Nanobody side chains against the toxin HicA

This site on HicA sets greasy side chains beside charged ones, with backbone groups available for hydrogen bonding among them. A binder has to cover the nonpolar surface while accommodating its polar neighbours, and any charge it brings close must repay the cost of shedding water.

The HicA target sequence is: MDKKEIINKLTNNNKNIKYSYFCNIIESFGFVCKRQRGSHRIYSRIGISELINIQNVNGEVKPYQVKQFLYLVNKYNLEE

The starting nanobody is: EVQLVESGGGLVQPGGSLRLSCAASGRTVPIELAGWFRQAPGKGRELVASINWSSGRTYYPDSVEGRFTISRDNAKRMVYLQMNSLRAEDTAVYYCAAEVELTPYTEETYWGQGTQVTVSS

Residues are numbered sequentially along each chain, without an antibody numbering scheme. All structures and outcomes here come from a structural model, and remain plausible but untested predictions.

At the start, the target's loop residue I46 meets the binder's L33 (CDR1), A97 (CDR3) and framework residues F37 and L47. The target's K34, on a strand, forms salt bridges with the binder's E32, E99 and E107. From CDR2, R57 pairs with the target's E27, and Y59 lies against its F29 and G30. Each variant is made from the best design so far and compared with it.

With N52→R in CDR2, the modelled interface is essentially unchanged. Asparagine only grazes the target's V32 and C33, whereas arginine lies against V32 and K34 and hydrogen-bonds to the K34 backbone. It also brings a positive charge near that lysine, which may cancel the benefit of its reach. Asparagine stays.

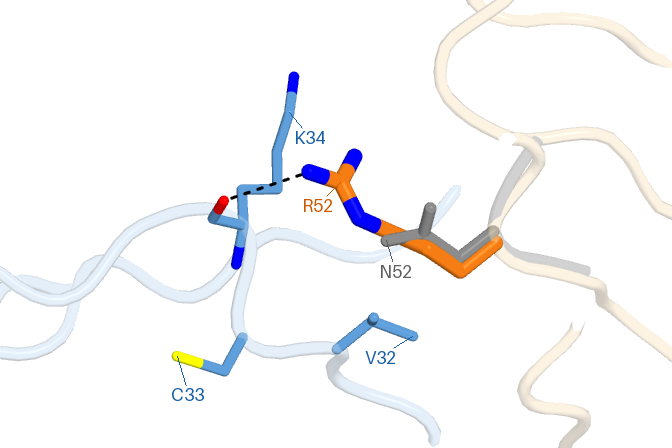
N52→R beside the target's V32, C33 and K34, with the old side chain in gray, the new one in orange and target residues in blue. Each close-up shows one of several predicted models, with close polar atoms joined by dashes; only those that persist from model to model count as bonds in the text.

The replacement E99→S in CDR3 greatly improves the modelled interface. Glutamate's salt bridge to the target's K34 goes, and serine merely brushes I46. Elsewhere, the binder's L33 gains contact with the target's R45, Y59 reaches S28, and E107 makes a backbone-to-backbone hydrogen bond with S49. A small neutral residue probably lets the binder settle better than an acid so near the nonpolar I46. S99 is carried forward.

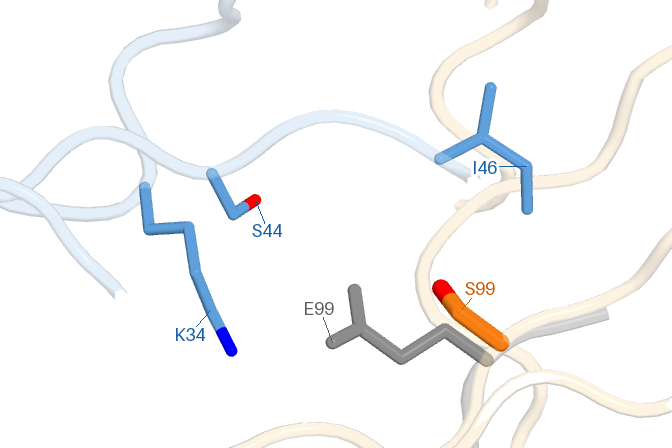
E99→S with the target's K34, S44 and I46.

When A97→I and P104→W are made together in CDR3, the modelled interface deteriorates sharply, and the binder can no longer be placed reliably. Alanine had been resting against the target's I46, and the backbone at P104 had been hydrogen-bonded to R35. Added bulk or the loss of proline's rigidity could be responsible, but the replacements cannot be judged separately here. Both are dropped.

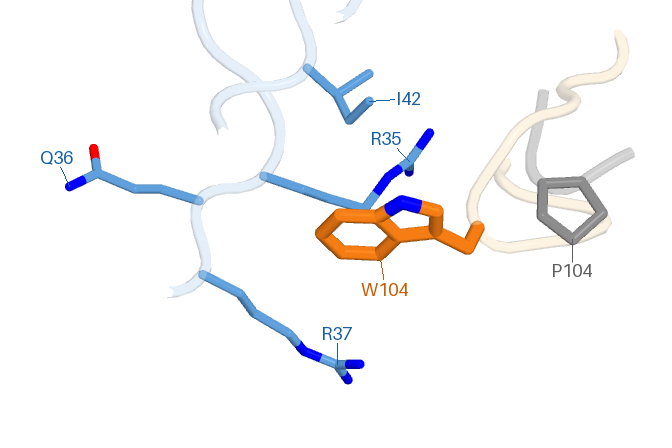
P104→W near the target's R35, Q36, R37 and I42.

Combining A98→D with T109→A, also in CDR3, makes the modelled interface deteriorate severely, leaving its geometry uncertain. A98 had been at the fringe of the target's I46, while T109 had covered G47 and hydrogen-bonded to its backbone. The pair puts a charge near nonpolar surface and removes a hydroxyl, either of which might be costly. Neither is kept.

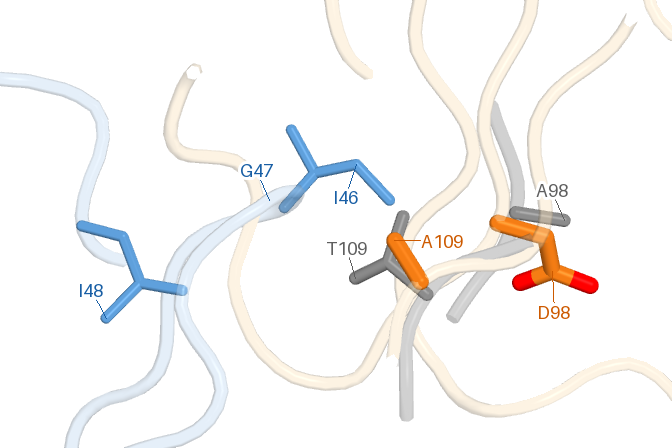
T109→A and A98→D, laid onto the earlier design's pose, with the target's I46, G47 and I48.

The modelled interface deteriorates with Y59→M in CDR2. Tyrosine spreads over the target's S28, F29 and G30, at the end of a helix, and hydrogen-bonds to K3 and the S28 backbone. Methionine has neither ring nor hydroxyl and only skims E27 and G30. A new backbone hydrogen bond between the binder's Y105 and the target's L51 apparently cannot compensate, and Y59 remains.

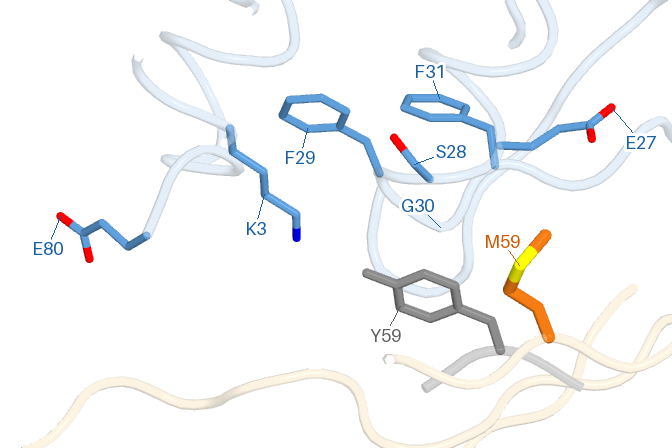
Y59→M among the target's K3, E27, S28, F29, G30, F31 and E80.

Making Y105→N and E107→L together in CDR3 improves the modelled interface. Either residue at 105 makes only glancing contact with the target's S49 and L51. Leucine at 107 gives up the salt bridge to K34 but keeps the backbone hydrogen bond with S49 and the contact with L51, for which it is plausibly a better partner than an acid. The binder's S50 also meets the target's I46, while L33 leaves V32. This variant alone cannot divide the credit, and both replacements enter the best design so far.

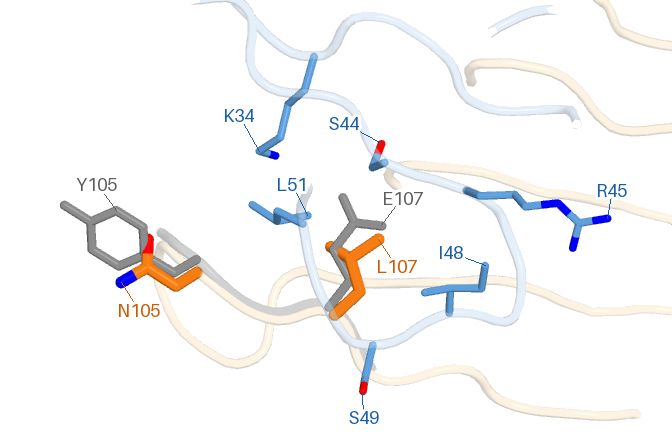
E107→L and Y105→N with the target's K34, S44, R45, I48, S49 and L51.

With S99→D in CDR3, the modelled interface deteriorates markedly. Serine lightly touches the target's I46 and G47; aspartate presses against I46 and hydrogen-bonds to the G47 backbone. The binder's E101 takes over the K34 salt bridge from E32, and Y59 loses its hold on the target's S28. As with the original glutamate, an acid here seems to disturb contacts well beyond its own. Serine is retained.

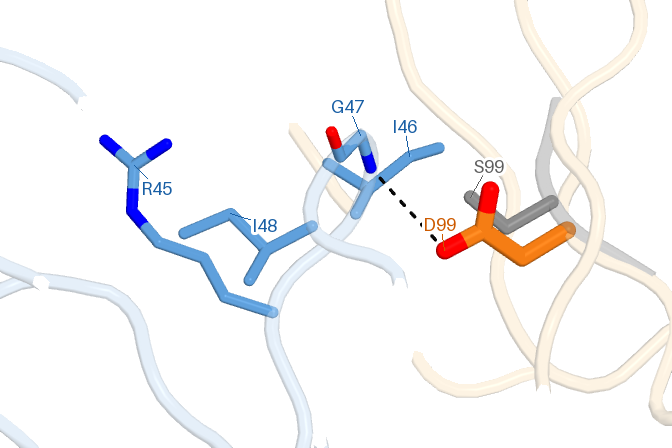
S99→D beside the target's R45, I46, G47 and I48.

Pairing S50→L in CDR2 with P104→Q in CDR3 causes the modelled interface to deteriorate greatly, with no dependable binding arrangement. Serine had been against the target's I46, where leucine may not fit. Glutamine may loosen the loop whose backbone had bonded to R35. Either explanation is possible, and the pair is set aside.

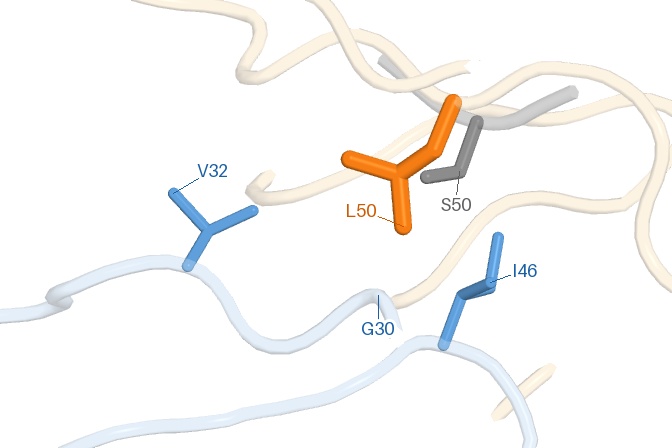
S50→L near the target's G30, V32 and I46.

Under L33→A in CDR1, the modelled interface deteriorates. Leucine spans the target's S44, R45 and I46, but alanine scarcely reaches I46, and the binder's S50 loses that residue too. The binder's S99 moves against I46 and E101 forms salt bridges with K34 and R35, yet these appear to be poor substitutes for the lost nonpolar cover. L33 stays.

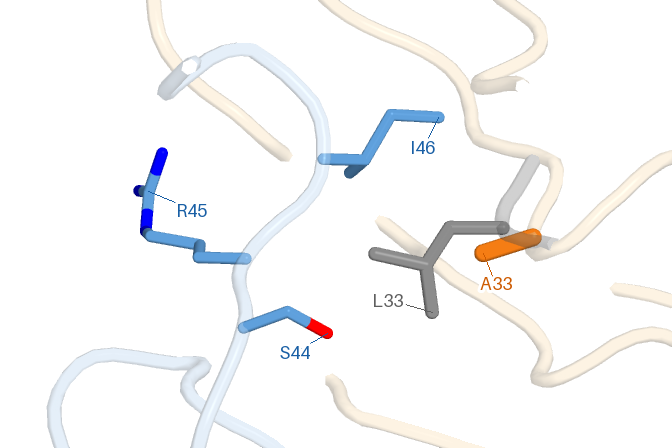
L33→A facing the target's S44, R45 and I46.

Lengthening a CDR2 side chain through N52→Q improves the modelled interface. Asparagine by now rests against the target's V32; glutamine keeps that contact and adds a hydrogen bond to the C33 backbone. The binder's R57 also comes against V32. Glutamine seems to supply the reach needed to bond to this strand without the charge that arginine brought near K34. Q52 joins the best design so far.

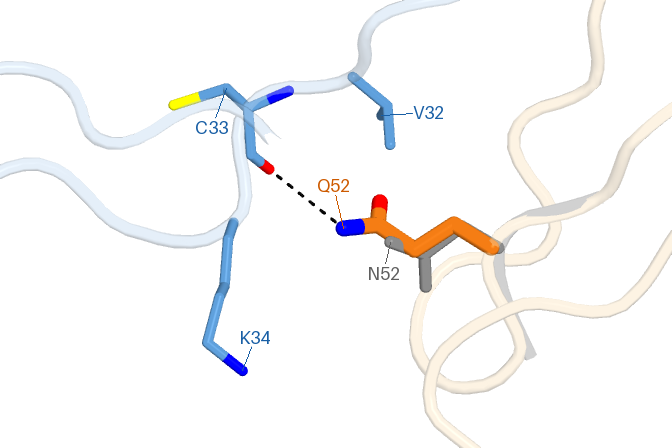
N52→Q beside the target's V32, C33 and K34.

The CDR2 replacement Y59→N makes the modelled interface deteriorate. Asparagine hydrogen-bonds to the target's E27 backbone and still touches G30, but tyrosine's bonds to K3 and S28 disappear, along with its cover of S28 and F29. A short polar group evidently does only part of this job, so tyrosine is kept.

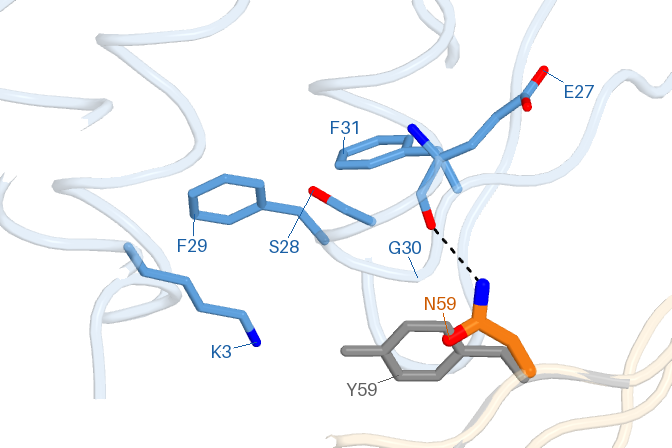
Y59→N with the target's K3, E27, S28, F29, G30 and F31.

With G35→A in CDR1 and Y59→F in CDR2, the modelled interface deteriorates substantially. Alanine bears against the target's I46, which glycine hardly contacts. Phenylalanine stays over S28 and G30 but loses F29 and the hydrogen bonds to K3 and S28. The binder's L47, S50 and R57 also lose contact with R45, I46 and V32, respectively. Crowding at I46, the missing hydroxyl or both could explain this, and neither replacement is adopted.

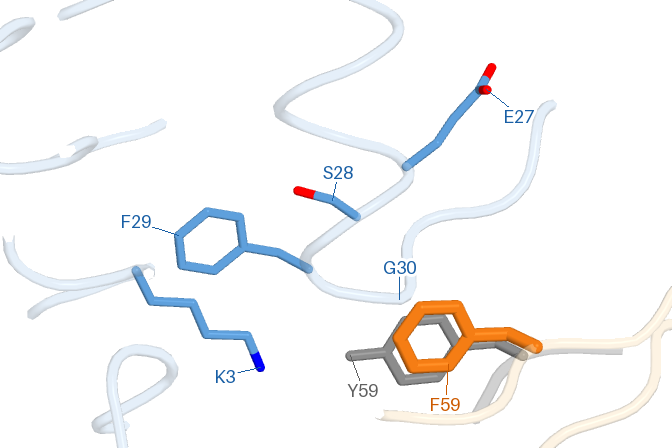
Y59→F near the target's K3, E27, S28, F29 and G30.

R57→F in CDR2 leaves the modelled interface about as it was. Both side chains lie against the target's V32, which suggests that in this design the position mainly supplies carbon surface and has little need of a charge. The best design so far keeps arginine.

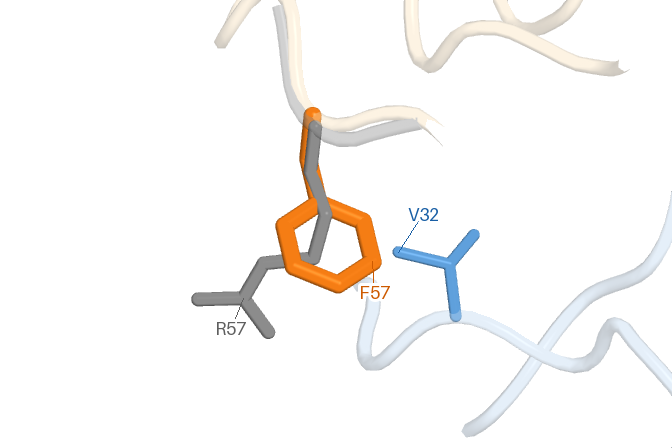
R57→F beside the target's V32.

The modelled interface also holds steady with T109→S in CDR3. Threonine rests on the target's G47, while serine, lacking the methyl group, only grazes G47 and I48. That close contact seems to matter little, although the importance of the shared hydroxyl remains open. T109 stays in place.

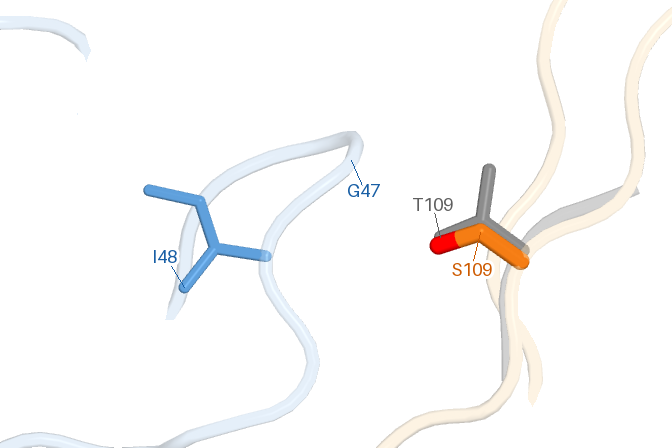
T109→S next to the target's G47 and I48.

When E32→D in CDR1 accompanies A97→P in CDR3, the modelled interface deteriorates. Aspartate keeps the salt bridge with the target's K34 and adds a hydrogen bond to S44, and proline touches I46 as alanine did. The binder's E101 gains salt bridges to K34 and R35, while L47 loses R45. These contacts do not readily explain the result; proline might strain the base of the loop, but its effect is not isolated. Both replacements are discarded.

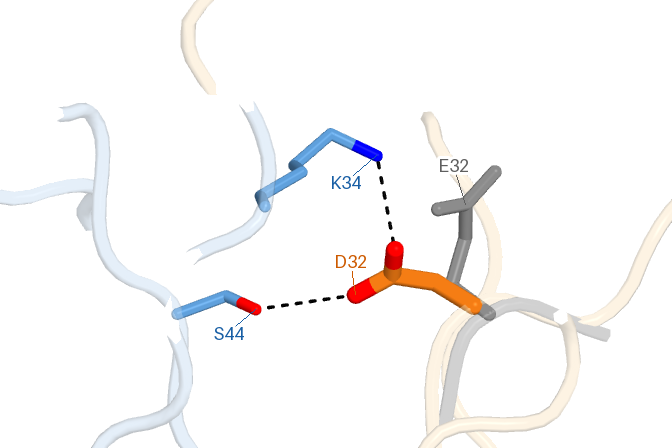
E32→D with the target's K34 and S44.

After Q52→I in CDR2, the modelled interface deteriorates. Isoleucine still contacts the target's V32 but cannot make glutamine's hydrogen bond to the C33 backbone. The binder's R57 also leaves V32, and Y59 loses its bond to K3. Nonpolar contact alone appears insufficient here, and glutamine is retained.

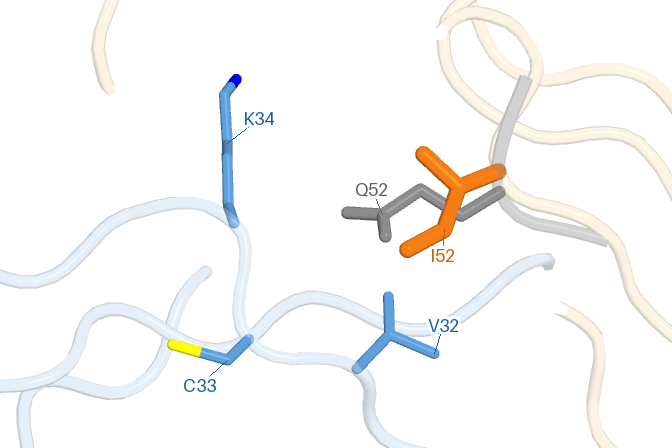
Q52→I beside the target's V32, C33 and K34.

Introducing N105→Y and L107→Y together in CDR3 makes the modelled interface deteriorate. Position 105 stays peripheral, brushing the target's E50 as well as S49 and L51. Tyrosine at 107 preserves the S49 backbone bond and the L51 contact, and extends to K34 and S44. The binder's E32 loses its salt bridge with K34 as E101 gains one, so the larger ring may be intruding on that lysine. The pair is not carried forward.

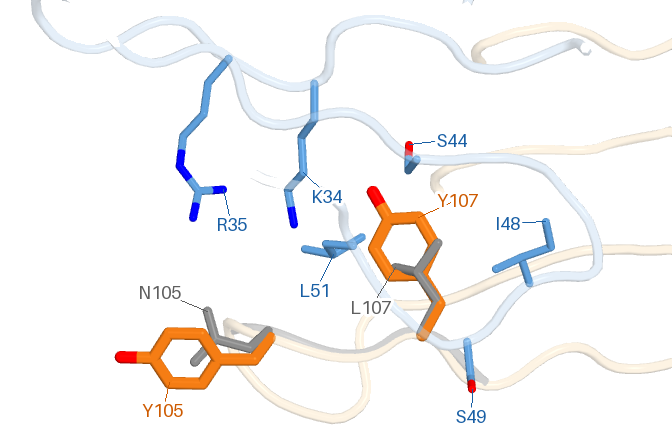
L107→Y and N105→Y among the target's K34, R35, S44, I48, S49 and L51.

With A97→W alone in CDR3, the modelled interface deteriorates drastically, and no trustworthy placement of the binder emerges. Alanine's methyl group sits directly against the target's I46, probably leaving no room for an indole ring. This agrees with the paired variants containing isoleucine or proline here, though it does not prove the cause in those. A97 remains.

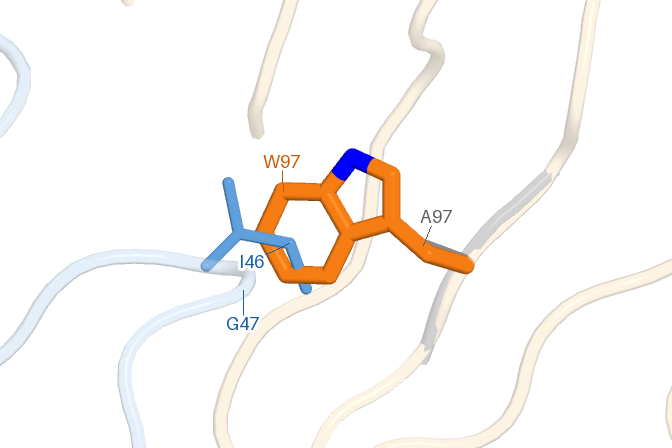
A97→W, laid onto the earlier design's pose, with the target's I46 and G47.

On its own, N105→Y in CDR3 makes no appreciable difference to the modelled interface, and asparagine is kept. Both residues only skim the target's S49 and L51. This indifference suggests that position 107 drove both the earlier improvement with leucine and the deterioration with tyrosine.

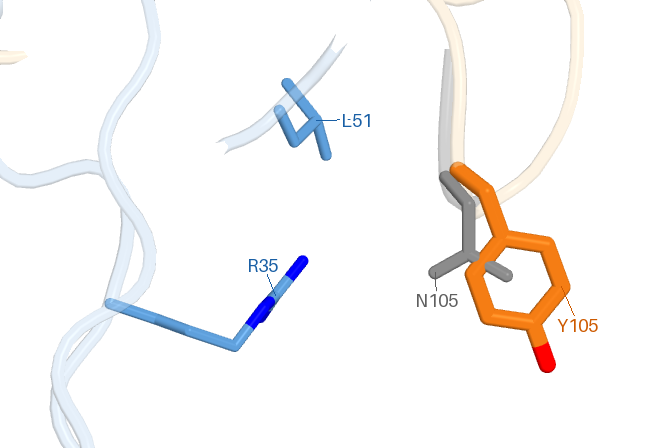
N105→Y near the target's R35 and L51.

The best design overall carries N52→Q, E99→S, Y105→N and E107→L. Its modelled interface is greatly improved over the start and is predicted with confidence.

Its sequence is: EVQLVESGGGLVQPGGSLRLSCAASGRTVPIELAGWFRQAPGKGRELVASIQWSSGRTYYPDSVEGRFTISRDNAKRMVYLQMNSLRAEDTAVYYCAASVELTPNTLETYWGQGTQVTVSS

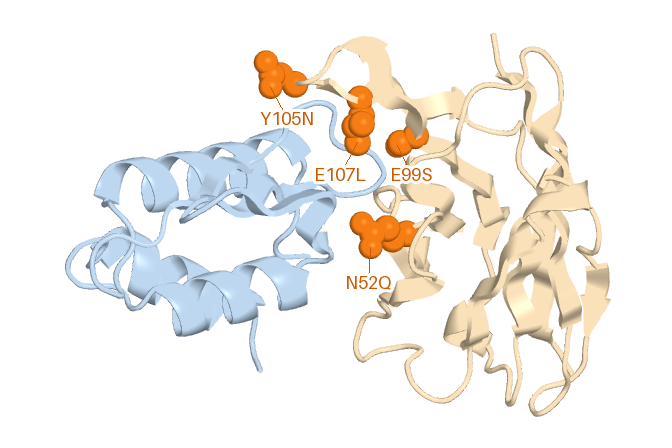
The whole final complex, with the target in pale blue, the binder in pale orange and the side chains that differ from the start as orange spheres.

The predictions favor a close, mostly nonpolar enclosure of the target's I46, built from the binder's L33, F37, L47, S50 and A97. Position 33 does better with leucine's reach than with alanine, while 97 appears to need a small side chain. Position 99 prefers small, neutral serine to either acid. Enlarging G35 or S50, adding a charge at 98 and replacing P104, whose backbone bonds to the target's R35, all deserve caution, although each was tried only alongside another replacement.

Around that centre, the predictions favor side chains that combine surface contact with well-placed hydrogen bonds. The binder's Q52 covers the target's V32 and reaches the C33 backbone without adding charge, and Y59 covers S28 to G30 while bonding to K3 and the S28 backbone. At 107, the evidence points to leucine against the target's L51, in preference to glutamate or tyrosine. Positions 57, 105 and 109 tolerate the single replacements tried.

Accumulating salt bridges is not favored. The binder's E32 remains the partner of the target's K34, but the modelled interface improves as E99 and E107 give way to neutral residues, and every variant in which E101 gains a bridge to K34 fares worse. The predictions favor keeping the E32 pairing and avoiding both acids and extra bulk next to I46.